Antibody variants against a hemerythrin-like domain-containing protein from Burkholderiales

Target sequence: MNIDKFKTDHVAILSGIQRLRDLTQLGVAASDEIATALVKFSTTIRLHLAAEDKFLYPSLEKSQDPQVVALSRRFENEMADIASRFMTFARNWNLGAKIAADFDGFRRAANLTLKPVWDRMQQENREFYPRIEAS

Starting antibody Fv: VH: QVQLVQSGAEVKKPGASVKVSCKAFGYTFTDYPIHWVRQAPGQGLEWVGWINPKNGKTNYAQKFQGRVTMTRDTSISTAYMELSRLRSDDTAVYYCARSWLKYDLLIIWGQGTMVTVSS VL: DIQMTQSPSSVSASVGDRVTIACRASESIDKNLNWYQQRPGKAPQLLIYAAKYLESGVPSRFSGSGSGTDFTLTINSLQPEDFATYYCQQNYDLPLTFGGGTKLEIK

In silico complex, binder last:
Amino acid sequence: MNIDKFKTDHVAILSGIQRLRDLTQLGVAASDEIATALVKFSTTIRLHLAAEDKFLYPSLEKSQDPQVVALSRRFENEMADIASRFMTFARNWNLGAKIAADFDGFRRAANLTLKPVWDRMQQENREFYPRIEAS
Amino acid sequence: QVQLVQSGAEVKKPGASVKVSCKAFGYTFTDYPIHWVRQAPGQGLEWVGWINPKNGKTNYAQKFQGRVTMTRDTSISTAYMELSRLRSDDTAVYYCARSWLKYDLLIIWGQGTMVTVSS
Amino acid sequence: DIQMTQSPSSVSASVGDRVTIACRASESIDKNLNWYQQRPGKAPQLLIYAAKYLESGVPSRFSGSGSGTDFTLTINSLQPEDFATYYCQQNYDLPLTFGGGTKLEIK
Repeated sequence: MNIDKFKTDHVAILSGIQRLRDLTQLGVAASDEIATALVKFSTTIRLHLAAEDKFLYPSLEKSQDPQVVALSRRFENEMADIASRFMTFARNWNLGAKIAADFDGFRRAANLTLKPVWDRMQQENREFYPRIEAS
Repeated sequence: QVQLVQSGAEVKKPGASVKVSCKAFGYTFTDYPIHWVRQAPGQGLEWVGWINPKNGKTNYAQKFQGRVTMTRDTSISTAYMELSRLRSDDTAVYYCARSWLKYDLLIIWGQGTMVTVSS
Repeated sequence: DIQMTQSPSSVSASVGDRVTIACRASESIDKNLNWYQQRPGKAPQLLIYAAKYLESGVPSRFSGSGSGTDFTLTINSLQPEDFATYYCQQNYDLPLTFGGGTKLEIK
């Protein structure tokens, strides 16, 4: 199975996290730019997850390798929490005024949210996608 | 590979100063804050402070304010912690550690530098 | 400053046992709680962040839970390499503060 599209999406997602981190280091003065970047980033993640739901996971449920099916189900289940927390975070902080009003709250929420997304993308690249490509 | 390599052990007398270095490898040094944490023999972990290598901004624990100075040299990817007016209770292993986000998680640790303060 | 209290201060257990370590914050820290393992003579290593997410390379026998002020680290089926001191740490506010540690000794 060719997964190059999903790997390319991961590059965009990791870059989006890096940009959000860099903007956040500029402080509250960057609040409008942070909100704009977060809205664009959330669209990227939503489209990536929709592509996985439509194409990747249904294809893997048909695999002849029961270990691929089991791994796919585990990864899909674990992503639900990460995705739900991220979408809530993106909705809560989708305006510069919200971020400026509680910049410390934004930073704490980002700290809880962005690393799980980052680590999950790296885990898929390292553990999940190679297994799929080999099957 | 990402790693932090610290300077060697130091023995100092009370009232002296010590400067510990922390050289970064395998990543862009200015992208990640460097934290300093110490551990006295047989004791727990105590946060000393952090430095943002990009702009040199620091934040120190109140206990160390006025005695600690954190600096960096971006041309050699090295952070420094200097502690002055040393006392016997400053005897500890001093670790540098890199965070993923600003002062949040300490994911990569140096090997530690033993600083012994004795008369 | 946010005070972190760990219990017990030490525990003695056998290979294969289930061990639970508690950590309490002096005020609500949401899920801003991390766990580190420190083996003798080594630097601490991150095990768990944001109360429950395993750091890369950490075995699945480790798990974390909690929110607010009360948190636990659980080790299922203890292995010989799990001899270490375990620290909780909050990153809700500066200064970063650590629990006093829990030394895990194998009988």

The site on this hemerythrin-like protein is helical, spanning parts of Ile17 to Leu26, Asp81 to Arg85 and Arg107 to Arg126. It mixes hydrophobic side chains with many charged ones. Antibody residues are marked VH or VL, unmarked residues belong to the target, and numbering is sequential along each chain. All structures and binding effects here come from computation, not experiment. Each trial mutates the best design so far, called the template, and is compared with it.

Trial 1. VH Y103V is predicted to be neutral. In CDR-H3, VH Tyr103 has no steady target contact, whereas valine rests against Asn111. The added contact brings no evident advantage, and the template stays.

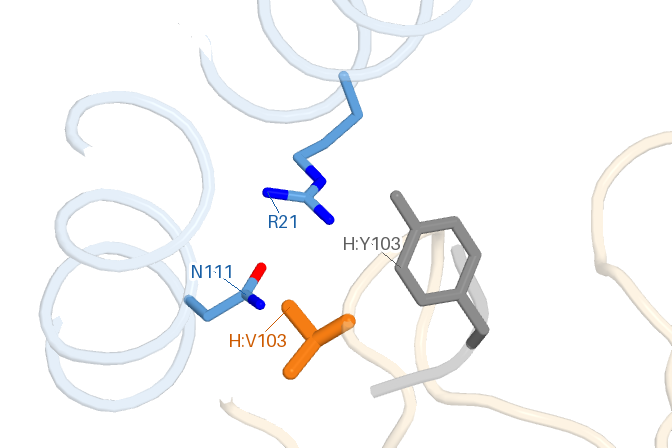
VH Y103V near Arg21 and Asn111, with the old binder laid onto the new pose, the old side chain gray, the new one orange and target residues blue. Here and below, any dashes link polar atoms that lie close in one sampled model; the text follows the consensus of the predictions, so the two can differ.

Trial 2. VL N32L scores level with the template and is set aside. The CDR-L1 asparagine lies against Leu112, and the more hydrophobic leucine also reaches Arg108 and Asn111. Neighboring VL Lys31 loses its contact with Leu112, however, which may cancel the gain.

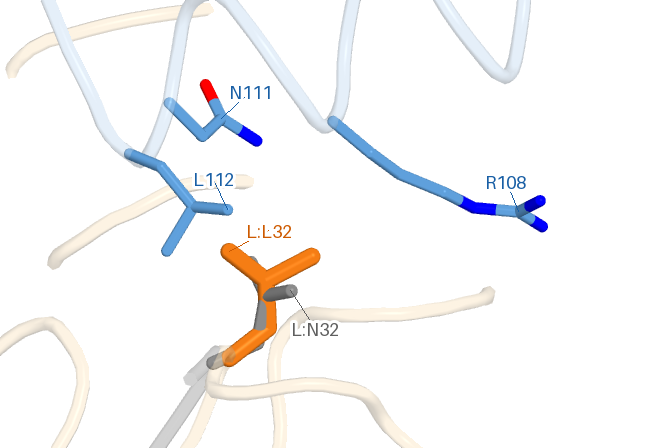
VL N32L with Arg108, Asn111 and Leu112.

Trial 3. VL S56G is predicted to be harmless, leaving the template unchanged. Glycine gives up the hydrogen bond from this CDR-L2 serine to Arg126. That bond seems to contribute little, perhaps because water can replace it.

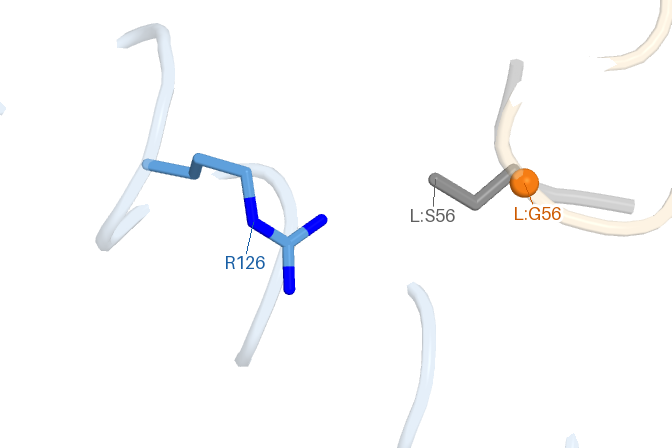
VL S56G with Arg126.

Trial 4. VH Y32E comes out ahead in the prediction and enters the template. The CDR-H1 tyrosine only grazes Arg21, and glutamate has no steady contact in this model, so direct contacts do not explain the gain. Attraction between the new negative charge and Arg21 is one possibility.

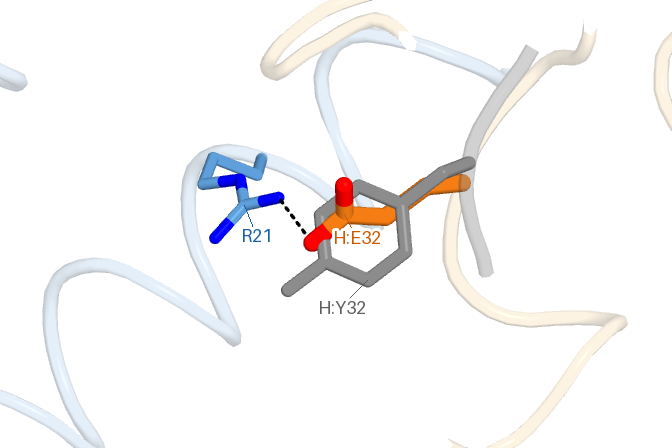
VH Y32E with Arg21.

Trial 5. For VH D31R, the predicted effect is positive, and the mutation is kept. In the current template, this CDR-H1 aspartate has no stable partner. Arginine reaches Gln18 and Asp22, forming a salt bridge with the latter, while VH Leu101 gains contacts with Thr24, Ala110 and Asn111. A long, positive side chain probably suits the neighborhood of Asp22 better than a short, negative one.

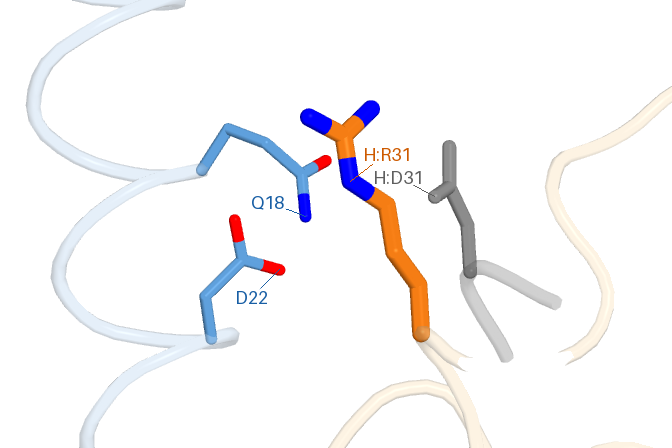
VH D31R with Gln18 and Asp22.

Trial 6. VL Y49V is predicted to be deleterious and is dropped. Although a framework residue, VL Tyr49 lies against Lys115 and Pro116 and hydrogen-bonds to Asp119. Valine retains only the Lys115 contact, so the loss likely reflects its shorter reach and missing hydroxyl.

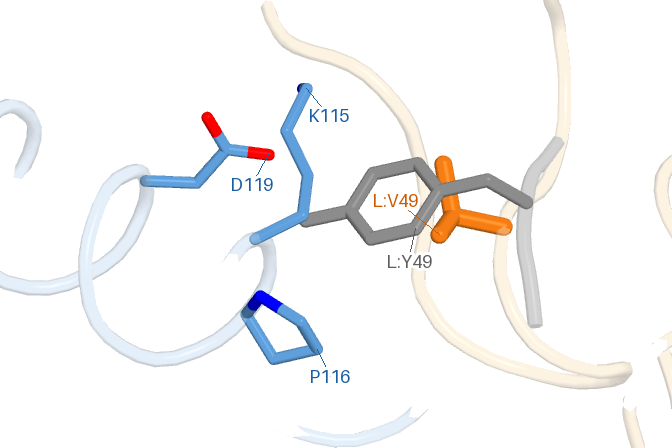
VL Y49V with Lys115, Pro116 and Asp119.

Trial 7. VH K102T+D104A+L105A scores above the template and replaces it. All three CDR-H3 side chains shrink. VH Thr102, like the lysine before it, only brushes the target. VH Ala104 keeps just a trace of the aspartate's contact with Asn111, and VH Ala105 loses the leucine's contact with Lys115. Elsewhere, Gln25 gains a backbone hydrogen bond from VH Thr30 and packing from VH Asn52. A slimmer loop may let the other loops settle closer, but no single mutation can take the credit.

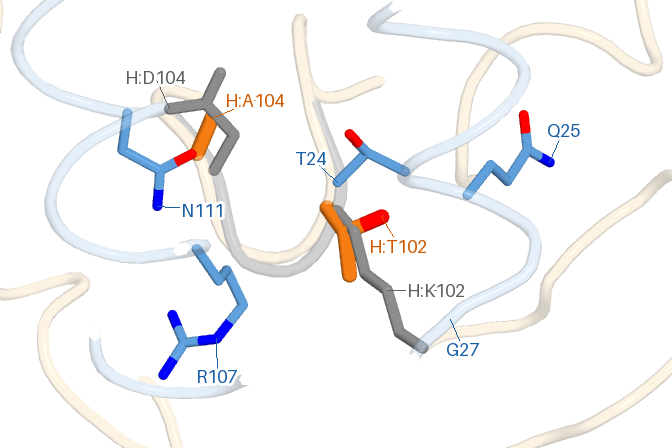
VH K102T+D104A with Thr24, Gln25, Gly27, Arg107 and Asn111.

Trial 8. VH W100F + VH T102L + VL Y53F is predicted to be neutral and is not adopted. In CDR-H3, VH Phe100 keeps the tryptophan's contacts with Arg21, Leu114, Lys115 and Trp118 but misses Ile17. VH Leu102 fits more closely than threonine against Thr24, Gln25 and Arg107, and makes a backbone hydrogen bond to Asn111 as VH Tyr103 loses one. In CDR-L2, VL Phe53 stays on Pro116 and trades a hydrogen bond to Asp81 for contact with Ile82. Gains and losses may balance.

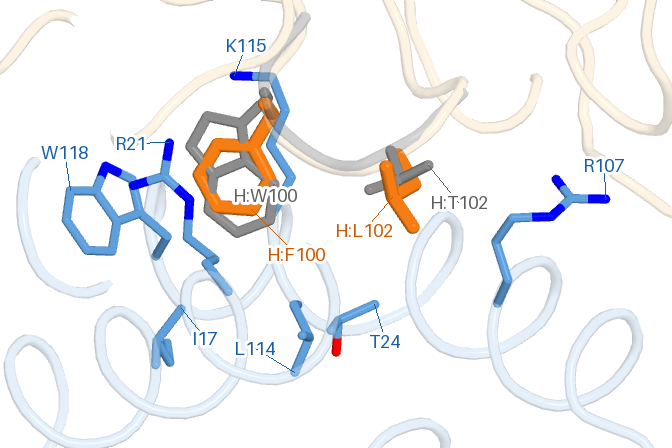
VH W100F+T102L with Ile17, Arg21, Thr24, Arg107, Leu114, Lys115 and Trp118.

Trial 9. VL N91Y comes out even in the prediction, so the template stands. The CDR-L3 asparagine skims Arg107 and Asn111, while the larger tyrosine settles against Asn111. VH Arg31 meanwhile loses packing against Asp22, and the extra bulk seems to offer no net benefit.

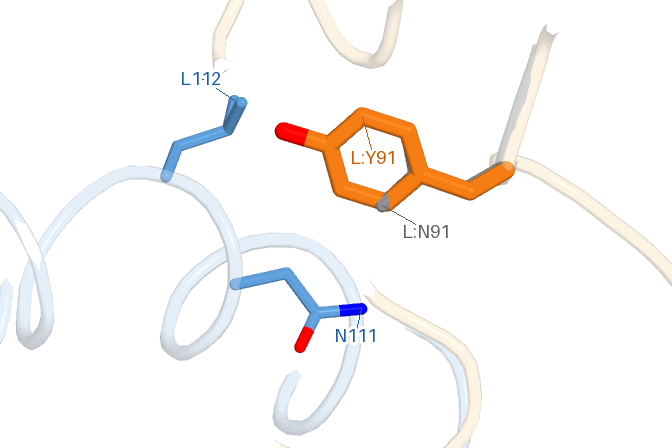
VL N91Y with Asn111 and Leu112.

Trial 10. VH P53E + VH Y103I + VL S56T is predicted to be harmless, and the template is retained. VH residue 53, in CDR-H2, and VL residue 56 make only glancing contacts before and after. VH Ile103 preserves the tyrosine's packing against Arg107 and its backbone hydrogen bond to Asn111, suggesting that neither needs a ring. Around Gln25, hydrogen bonds from VH Thr30 and VH Asn52 give way to contacts from VH Arg31 and VH Lys54.

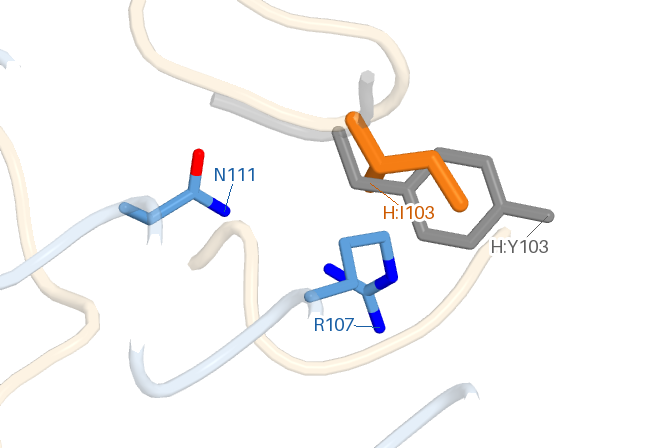
VH Y103I with Arg107 and Asn111.

Trial 11. VH T30I + VL Y49R + VL N91F scores far below the template and is discarded. The variant cannot be placed reliably on the target, so its contacts are unknown. In the template, VH Thr30 makes a backbone hydrogen bond to Gln25, VL Asn91 is marginal, and VL Tyr49 engages Lys115, Pro116 and Asp119. Replacing that ring with a positive charge beside Lys115 is a plausible cause, though this trial does not isolate it.

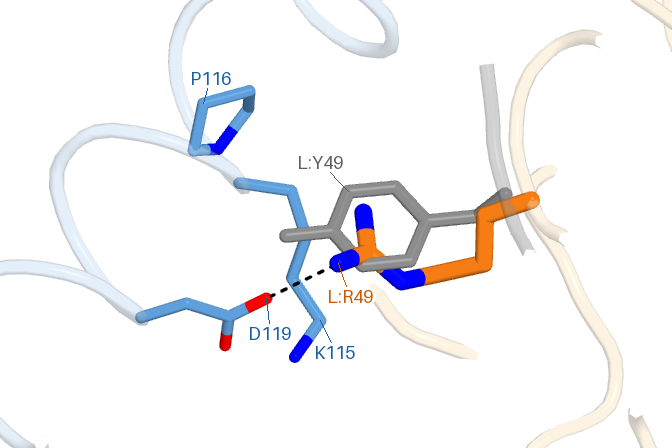
VL Y49R with Lys115, Pro116 and Asp119.

Trial 12. For VH W100M + VL N32F + VL Y49A, the predicted effect is strongly negative, and the template stays. Again the model finds no dependable placement. The mutations remove two well-packed rings, VH Trp100 and VL Tyr49, and add bulk where VL Asn32 meets Leu112. Any of the three could contribute.

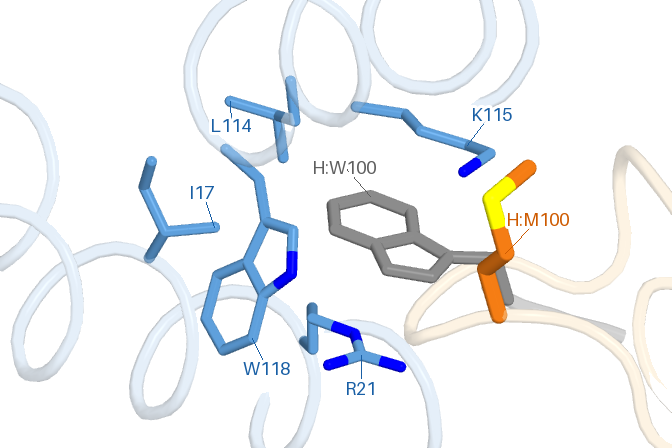
VH W100M, with the variant laid onto the earlier design's pose, beside Ile17, Arg21, Leu114, Lys115 and Trp118.

Trial 13. VH Y103E is predicted to be neutral and is not carried forward. Glutamate keeps the packing against Arg107 and the backbone hydrogen bond to Asn111, and adds a salt bridge to Arg107. The cost of stripping water from the charges may offset their attraction.

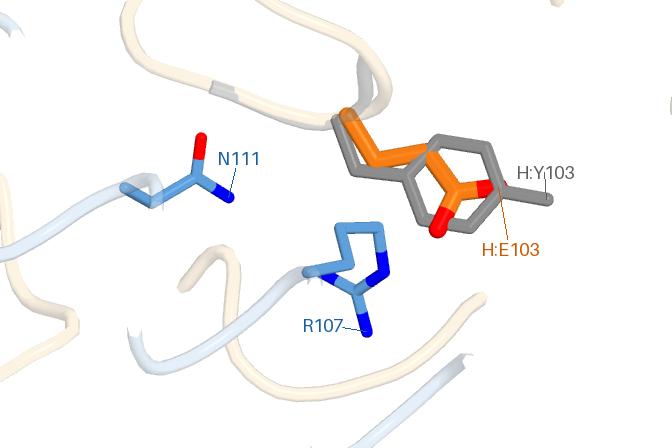
VH Y103E with Arg107 and Asn111.

Trial 14. VH W100Q comes out far behind in the prediction and is rejected. Tryptophan spans Ile17, Arg21, Leu114, Lys115 and Trp118, whereas glutamine holds only Arg21. The template's salt bridge from VH Glu32 to Arg21 also disappears, as does the bond from VH Tyr103 to Asn111. A smaller, polar amide probably cannot cover this largely hydrophobic patch.

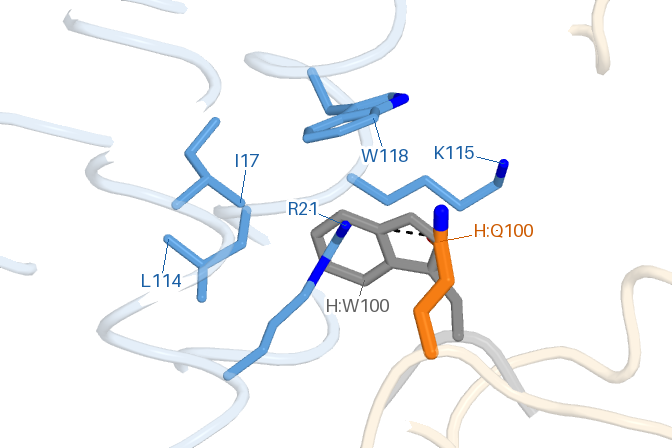
VH W100Q with Ile17, Arg21, Leu114, Lys115 and Trp118.

Trial 15. VL Y53R scores about the same as the template and is not kept. Arginine maintains the Pro116 contact and turns the hydrogen bond to Asp81 into a salt bridge. It also brings positive charge close to Arg85, so repulsion may cancel the benefit.

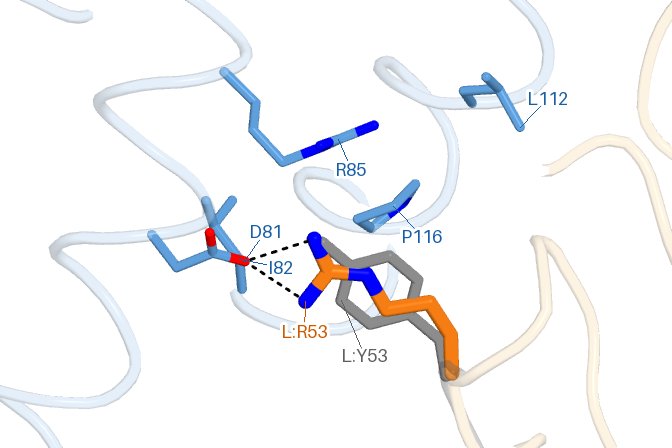
VL Y53R with Asp81, Ile82, Arg85, Leu112 and Pro116.

The best design overall is the template from trial 7, carrying VH D31R+Y32E+K102T+D104A+L105A with VL unchanged. It scores far above the start in the prediction, and its interface is modelled with confidence.

Final design: VH: QVQLVQSGAEVKKPGASVKVSCKAFGYTFTREPIHWVRQAPGQGLEWVGWINPKNGKTNYAQKFQGRVTMTRDTSISTAYMELSRLRSDDTAVYYCARSWLTYAALIIWGQGTMVTVSS VL: DIQMTQSPSSVSASVGDRVTIACRASESIDKNLNWYQQRPGKAPQLLIYAAKYLESGVPSRFSGSGSGTDFTLTINSLQPEDFATYYCQQNYDLPLTFGGGTKLEIK

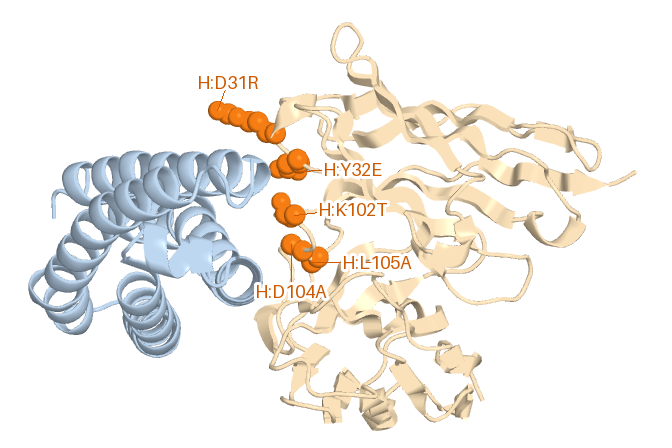
The whole final complex, with the target pale blue, the binder pale orange and side chains that differ from the start as orange spheres.

Against this target, the predictions favor two aromatic anchors: VH Trp100 on the patch around Ile17, Leu114 and Trp118, and VL Tyr49 across Lys115, Pro116 and Asp119. Phenylalanine at VH 100 appears tolerable, though it is tested only in combination. They also favor arginine at VH 31 facing Asp22, glutamate at VH 32 near Arg21, and smaller, uncharged residues at VH 102, 104 and 105 as a group. VH Leu101 and the salt bridges from VL Lys52, VL Glu55 and VL Asp93 support the modelled interface, but no trial tests them.

VH 103 accepts varied side chains, and the single mutations at VL 32, 53, 56 and 91 change little, so an extra contact or salt bridge need not improve predicted binding. The changes to avoid are those that take the aromatic ring away from VH 100 or VL 49.